Interviewer: The target is a bacterial HIT family protein: MSGPPDKQFMIDCIFCRIASGELEASWVFEGPSAIAFLDLSPINPGHTLVIPRRHVTSFADMDPAEAHALMEVAQRVARCLKATLPGCEGVTLSLADGEVAGQEVPHTHFHVIPRHTNDHFGWRRLGQRAERSDLDATADRIREQLRSL

The starting binder is an antibody Fv: VH: QVQLQQSGPGLVKPSQTLSLTCGISGDSISSGVTLLNWLRQSPSRGLEWLGRTAADDGSDNDYAVSMKSRITINPDTSRNQFSLQLNSVTPEDTAVYYCARKSWNWDDPDDPMKDVWGRGTLVTVSS VL: QSVLTQPPSASGTPGQRVTISCSGSSSNIGNYAVNWYQQVPGKPPKLLIYYRGRRPSGVSDRFSGSKSGTSASLAISGLQSEDEADYYCEAWDDSLKAFVFGGGTKLTVL

This is the structural model for those sequences.
Amino acid sequence: MSGPPDKQFMIDCIFCRIASGELEASWVFEGPSAIAFLDLSPINPGHTLVIPRRHVTSFADMDPAEAHALMEVAQRVARCLKATLPGCEGVTLSLADGEVAGQEVPHTHFHVIPRHTNDHFGWRRLGQRAERSDLDATADRIREQLRSL
Amino acid sequence: QVQLQQSGPGLVKPSQTLSLTCGISGDSISSGVTLLNWLRQSPSRGLEWLGRTAADDGSDNDYAVSMKSRITINPDTSRNQFSLQLNSVTPEDTAVYYCARKSWNWDDPDDPMKDVWGRGTLVTVSS
Amino acid sequence: QSVLTQPPSASGTPGQRVTISCSGSSSNIGNYAVNWYQQVPGKPPKLLIYYRGRRPSGVSDRFSGSKSGTSASLAISGLQSEDEADYYCEAWDDSLKAFVFGGGTKLTVL
């Protein structure tokens, strides 16, 4: 069955222009399926973006092979940040899919963020404990949808 | 060995529409990441980039601001071609017109981008 | 007047190294890769150098490109008679929403 339309490049997308080499960036990694470069407004020094070369807006719409390649690069970057950056005690990997979730550039990207004690980055809102019956009902609905995929 | 073959009239009257076509052989127009360009060159203006389109459905375009009101670039995937239309031409539009295709293959780490040009078409706008 | 400024001519003798400059601004070369083209009379431009100084297959390693700030340079080492041609730089410009070319440099091999 056909997947989403194959939009290889979007002219108004700054990440497409970086991936093609047209727009300058501070490159960290260059591969056939994905690239990595530094965020211009880093949370902490070394904050890296990992993107697919193909223009894919939503992570949920990525080919599995592309998603695997993207994650592989993100993992390699995370390992390098932990090994290379002084004071890096951990790494946060974050991906927002959709404007409501905080995706500001409509081209899928992982944030790979070096972390250290008291760097004041994190969730604004804590979760609340849910009832087991509500969790089970939601899980049933999700499980049923996964079977139909 | 991708090649571009240009066609279209060499003489256009003022106020009419200049129409050129660029055919692609040796590869599909929609293969990979591909940007399809039109340019022109004249002694007085030198090389000018006119615009480009992504090689998918033609909905994604960049046109030079100076040309934006008069230019249309369209891919035609069924014919493996792309076209230029330039409306309301004047003698200042007289130039050699080129089509050019930039395409990327990142499996080639030494030379990931190919840049192929047509041979050029002299278009004279004569009153 | 071209947005990107090149000297109108350059010359050298066989075996020498020649450089051709290209001057721009923060709206073009400052943020965007510079492409270099060679044009022999009667033929279309041929790409010599593109992003990060890469050369297409088939282009001699005698050609190299570099940039610093808002300026770029094409270097030709071991100059040969067949290098006699016009040379153009190109970059995207954010203000004009277009690729812009330099006015060209006619290289003469003496």

Where do they meet?

Designer: The site spans the target's loop from Lys7 to Ile11, a helix bearing Arg17 and Ser20, and the loop from Gly21 to Glu24, plus Trp27, Glu30, Pro32 and Arg53. All structures and outcomes here are computed, not measured. Numbering is sequential along each chain. Binder residues are marked heavy or light, and the rest are the target's.

Interviewer: Assume methionine in place of heavy Leu35, serine in place of heavy Asp57 and arginine in place of heavy Asn61. Leu35 packs against target Phe9 and Ile11, Asp57 has no steady contact, and Asn61 grazes Ile11. Is binding predicted to drop?

Designer: Yes, sharply, and no reliable pose emerges. Flexible methionine may fit that hydrophobic patch poorly, but the swaps can't be separated. The start remains the working design.

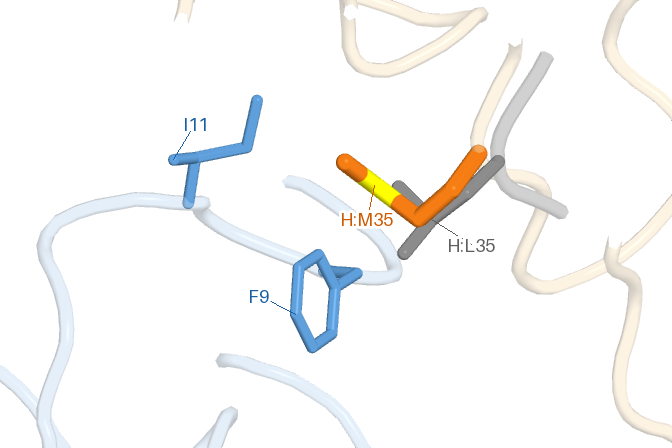
Methionine in place of heavy Leu35 near target Phe9 and Ile11, with the old side chain gray, the new orange and the target blue. Throughout, dashed lines are the polar contacts of just the one model drawn; the text follows the consensus of the predictions, so the two can differ.

Interviewer: Is tryptophan in place of heavy Asn61, with phenylalanine in place of light Trp92, bad news? That light tryptophan rests on target Arg17.

Designer: No, it's good news for predicted binding, and both swaps enter the working design. Light Phe92 still rests on Arg17 and heavy Trp61 only grazes Ile11, so the contacts don't explain the gain.

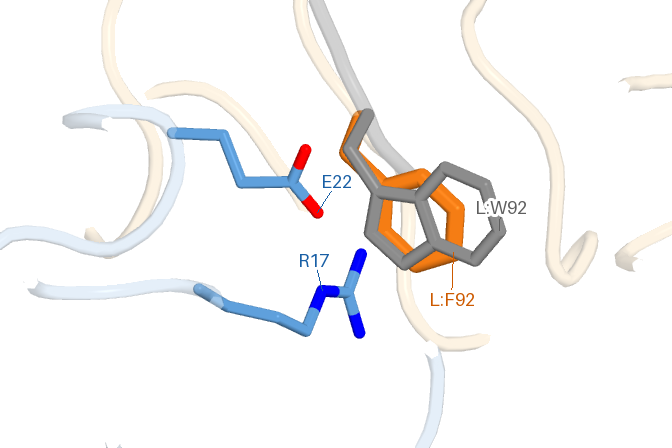
Phenylalanine in place of light Trp92, near target Arg17 and Glu22.

Interviewer: Does leucine in place of heavy Ala54, with phenylalanine in place of light Arg54, improve complementarity? The alanine skims target Ile11, and the arginine forms a salt bridge with Glu30.

Designer: No, modelled binding worsens. The leucine reaches Phe9, but the bridge goes, as does packing of heavy Asp60 on Met10 and light Ala33 on Glu22. Those losses probably outweigh the new contact.

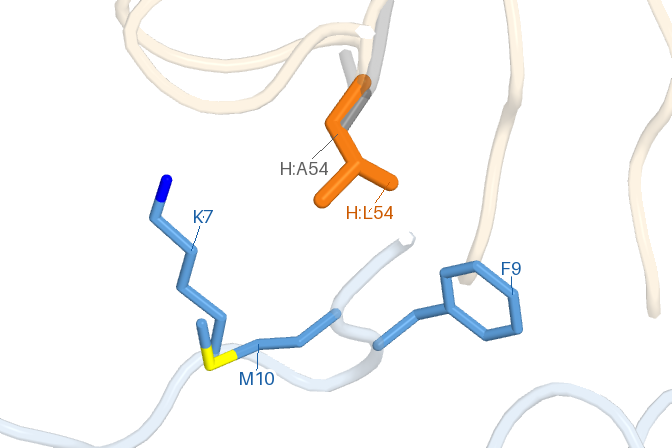
Leucine in place of heavy Ala54, near target Lys7, Phe9 and Met10.

Interviewer: What's your estimate for asparagine in place of heavy Asp60 and glycine in place of light Phe99? Asp60 packs on target Met10 and Ile11 and hydrogen-bonds to Ile11's backbone, while Phe99 now just brushes Glu22.

Designer: Binding strengthens, by this estimate, and both swaps are kept. Heavy Asn60 adds a hydrogen bond to Phe9's backbone, plausibly because an amide can donate as well as accept. Light Gly99 makes no steady contact. Light Tyr32 and Phe92 gain packing on Glu22, while light Ala33 loses it and heavy Val33 leaves Gln8. Either swap could be responsible.

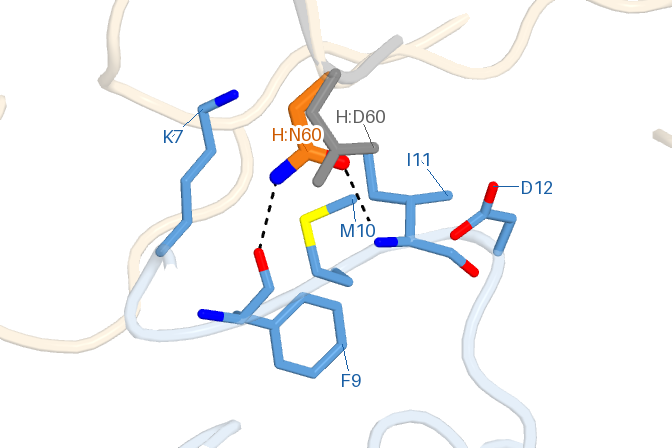
Asparagine in place of heavy Asp60, beside target Phe9, Met10 and Ile11.

Interviewer: Take serine in place of heavy Asp56, which lies against target Lys7, and glutamine in place of light Asn31, which bonds backbone to backbone with Glu24. Tell me whether affinity rises or falls.

Designer: Predicted affinity falls. The glutamine keeps the backbone bond and heavy Val33 regains Gln8, but the serine and heavy Ser59 both lose Lys7. A looser hold on that lysine is the likely cost.

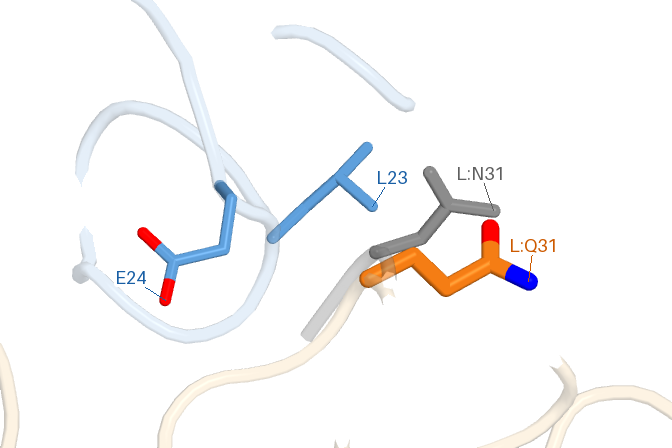
Glutamine in place of light Asn31, near target Leu23 and Glu24.

Interviewer: Assume isoleucine in place of heavy Ala54, phenylalanine in place of light Tyr32 and tyrosine in place of light Phe92. The alanine skims target Ile11, Tyr32 covers Glu22 and Leu23, and Phe92 covers Arg17 and Glu22. Does predicted binding drop?

Designer: Yes, steeply, with no dependable pose. This is another setback involving bulk at heavy 54, so crowding is possible, though unproven.

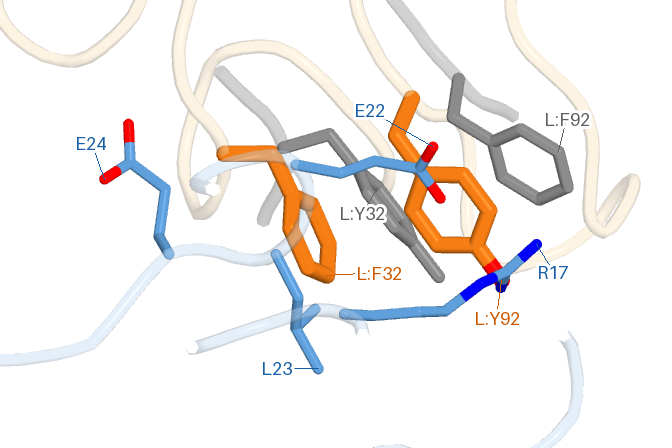
Phenylalanine in place of light Tyr32 and tyrosine in place of light Phe92, overlaid on the earlier pose near target Arg17, Glu22 and Leu23.

Interviewer: Is isoleucine in place of heavy Leu35, on target Phe9 and Ile11, bad news alongside tyrosine in place of light Phe92?

Designer: Neither good nor bad. Predicted binding is about level, so the working design stands. Both positions keep their packing, as suits such similar side chains. The previous candidate's trouble therefore probably involves its other swaps.

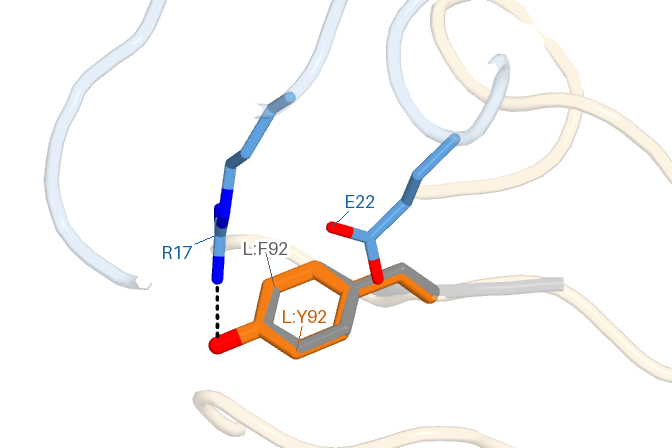
Tyrosine in place of light Phe92, near target Arg17 and Glu22.

Interviewer: Does that tyrosine swap improve complementarity when paired with lysine in place of heavy Gly32, which hardly touches target Gln8?

Designer: No, modelled binding is essentially unchanged, and neither is kept. The lysine stays peripheral. Light Tyr92 hydrogen-bonds to Arg17 and light Tyr51 to Glu30, without clear benefit, perhaps because water serves those groups equally well.

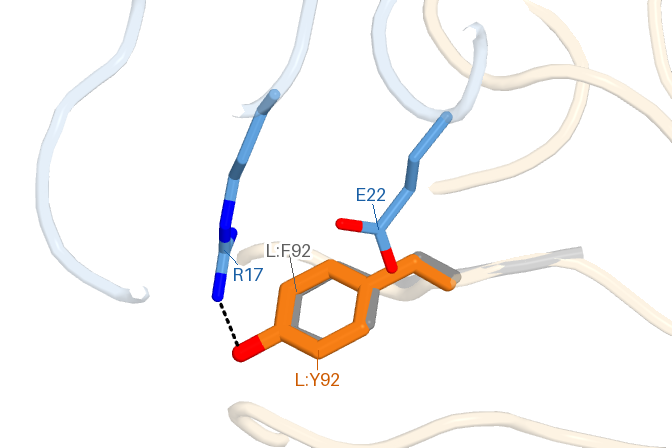
Tyrosine in place of light Phe92, beside target Arg17 and Glu22.

Interviewer: What's your estimate for threonine in place of heavy Ser59, which hydrogen-bonds to target Lys7, and leucine in place of light Phe92, on Arg17 and Glu22?

Designer: Binding weakens greatly, by this estimate, and the pose is uncertain. Leucine lacks a flat aromatic face for arginine to lie against, though threonine's extra methyl could also interfere.

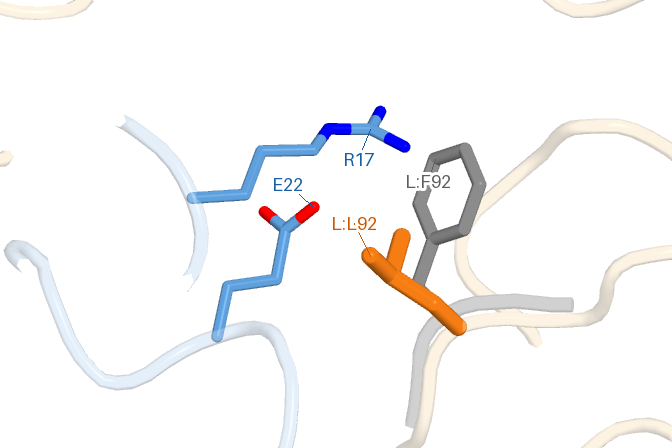
Leucine in place of light Phe92, overlaid on the earlier pose near target Arg17 and Glu22.

Interviewer: Consider glutamate in place of heavy Gly32, lysine in place of heavy Arg52 and leucine in place of heavy Ala54. The glycine and alanine are marginal contacts. The arginine packs on target Ile11 and bridges to Glu22, close to the like-charged Arg17. Is affinity gained or lost?

Designer: Much is lost in the prediction, with no trustworthy pose. Lysine keeps the charge but may miss arginine's geometry, and bulk at heavy 54 is again suspect.

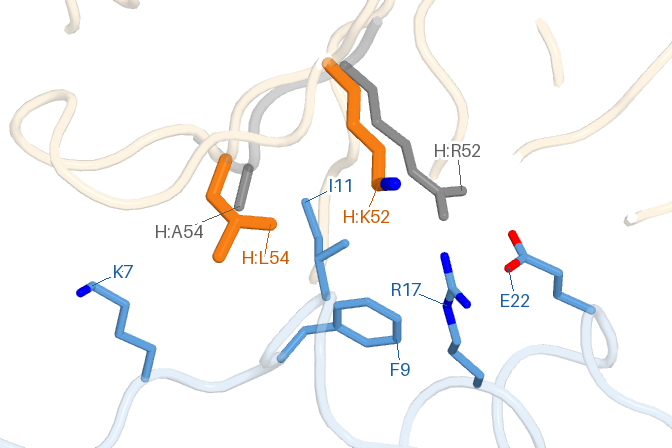
Lysine in place of heavy Arg52 and leucine in place of heavy Ala54, overlaid on the earlier pose near target Phe9, Ile11 and Glu22.

Interviewer: Assume alanine in place of that heavy Arg52, and arginine in place of heavy Asp57, which now bridges to target Lys7. Is binding predicted to drop?

Designer: Yes, severely, and the model can't place the antibody reliably. The swaps remove the partners for both salt bridges and put positive charge near Lys7, which probably outweighs any relief near Arg17.

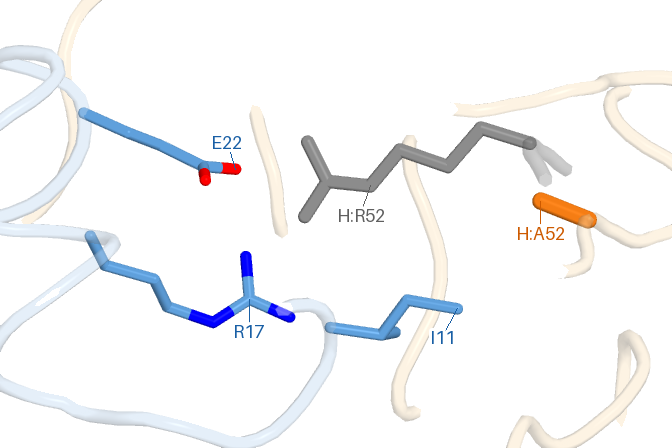
Alanine in place of heavy Arg52, near target Ile11, Arg17 and Glu22.

Interviewer: Is methionine in place of heavy Trp106, with leucine in place of light Ala33, bad news? The tryptophan lies on target Pro32 and Arg53, and the alanine's backbone bonds to Glu22's.

Designer: Yes, very bad news for predicted binding, with no settled pose. Methionine may cover too little surface, or leucine may push the backbones apart.

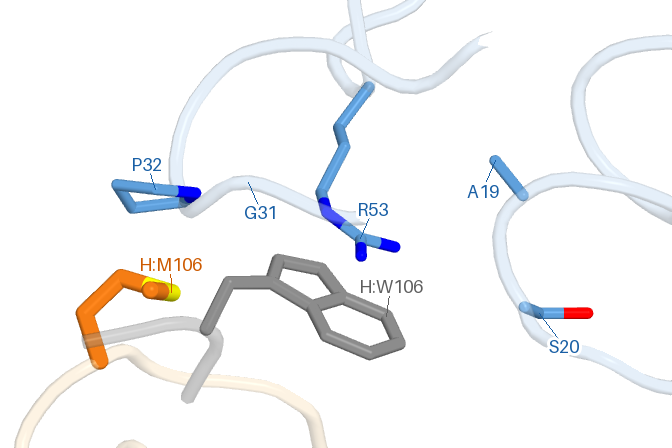
Methionine in place of heavy Trp106, overlaid on the earlier pose near target Pro32 and Arg53.

Interviewer: Does threonine in place of heavy Trp106 improve complementarity, together with lysine in place of light Tyr51, which packs against target Ser20 and Gly21?

Designer: No, modelled binding is far worse and the pose is unresolved. Both swaps remove broad rings that probably suit these surfaces, though neither is tested alone.

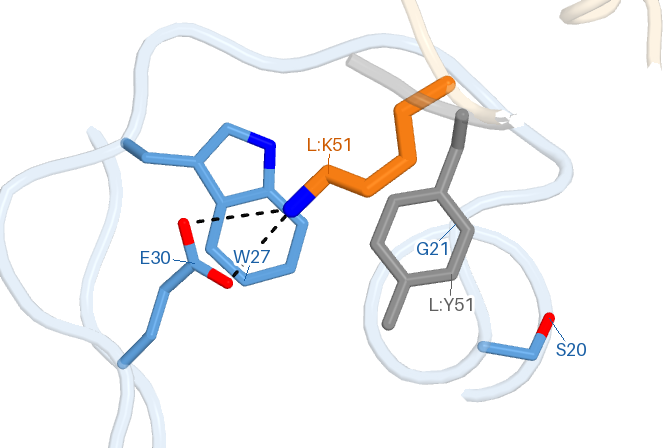
Lysine in place of light Tyr51, near target Ser20, Gly21 and Glu30.

Interviewer: What's your estimate for lysine in place of heavy Gly32, at the edge by target Gln8, and methionine in place of heavy Asn60, which bonds to the backbone of Phe9 and Ile11?

Designer: Binding weakens markedly, by this estimate, without a credible pose. The lysine is tolerated in an earlier candidate, so suspicion falls on methionine, which can't reproduce the amide's hydrogen bonds.

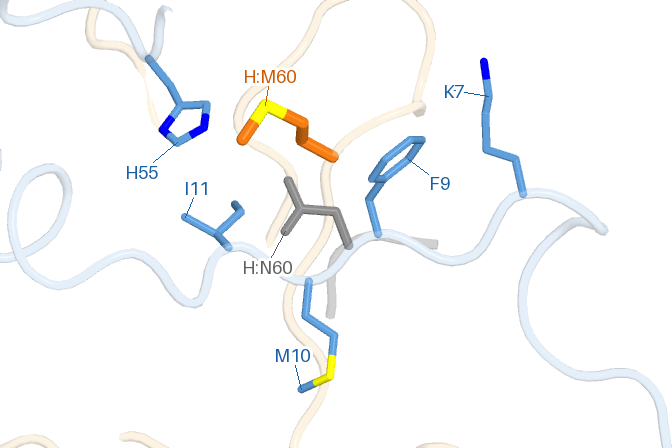
Methionine in place of heavy Asn60, near target Phe9, Met10 and Ile11.

Interviewer: Tell me whether affinity rises or falls with lysine in place of that heavy Asn60 and tyrosine in place of light Arg52, which packs on target Trp27 and bridges to Glu30.

Designer: Predicted affinity falls a long way, and no pose is convincing. Lysine is probably a poor substitute for the short amide, and tyrosine can't form the salt bridge.

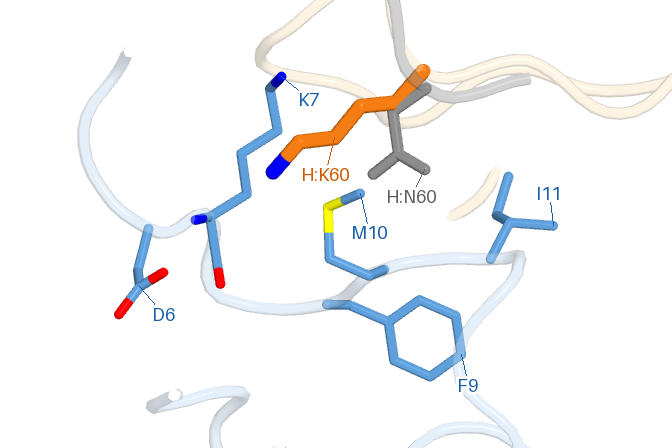
Lysine in place of heavy Asn60, overlaid on the earlier pose near target Lys7, Phe9 and Ile11.

Interviewer: Assume serine in place of heavy Trp61, aspartate in place of light Asn31 and tyrosine in place of light Phe92. The tryptophan grazes target Ile11, the asparagine's backbone bonds to Glu24, and the phenylalanine covers Arg17 and Glu22. Does predicted binding drop?

Designer: No, it's predicted to rise, and all three are kept. The serine still grazes Ile11, the backbone bond persists, and the tyrosine hydrogen-bonds to Arg17. Heavy Val33 regains Gln8, while light Lys67 loses packing on Glu24 but retains its salt bridge. Since the tyrosine also appears in level candidates, the other swaps may matter, but the contacts don't show how.

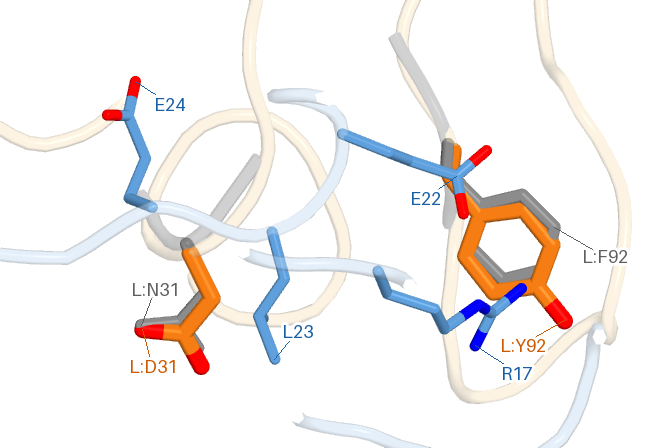
Tyrosine in place of light Phe92 and aspartate in place of light Asn31, near target Arg17, Glu22 and Glu24.

Interviewer: Which design comes out best?

Designer: That last candidate, which differs from the start by heavy Asn60 and Ser61 and light Asp31, Tyr92 and Gly99. Its predicted binding is far better, and its modelled interface is confident: VH: QVQLQQSGPGLVKPSQTLSLTCGISGDSISSGVTLLNWLRQSPSRGLEWLGRTAADDGSNSDYAVSMKSRITINPDTSRNQFSLQLNSVTPEDTAVYYCARKSWNWDDPDDPMKDVWGRGTLVTVSS VL: QSVLTQPPSASGTPGQRVTISCSGSSSNIGDYAVNWYQQVPGKPPKLLIYYRGRRPSGVSDRFSGSKSGTSASLAISGLQSEDEADYYCEAYDDSLKAGVFGGGTKLTVL

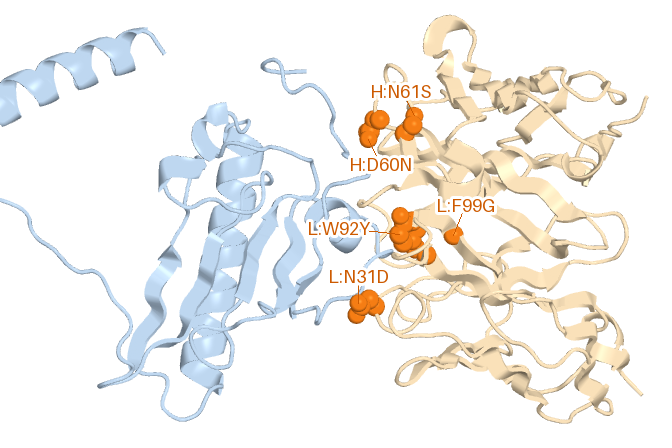
The final complex, with the target pale blue, the binder pale orange and the changed side chains as orange spheres.

Interviewer: What does this target want from a binder?

Designer: Along target Phe9 to Ile11, the predictions favor a branched hydrophobic residue at heavy 35 and a short amide at heavy 60 to bond with the backbone. They favor aromatic rings at light 92 against Arg17, heavy 106 against Pro32 and Arg53, and light 51 against Ser20 and Gly21. Charges should be matched, with heavy Asp56 and Asp57 at Lys7, heavy Arg52 at Glu22, and light Arg52 and Arg54 at Glu30. Light 31 and 33 hold the target's Glu24 and Glu22 through backbone bonds.

Because the swaps come in groups, these preferences are inferences. The predictions favor avoiding bulk at heavy 54, long side chains at heavy 60, and any swap that strips away those rings or salt bridges.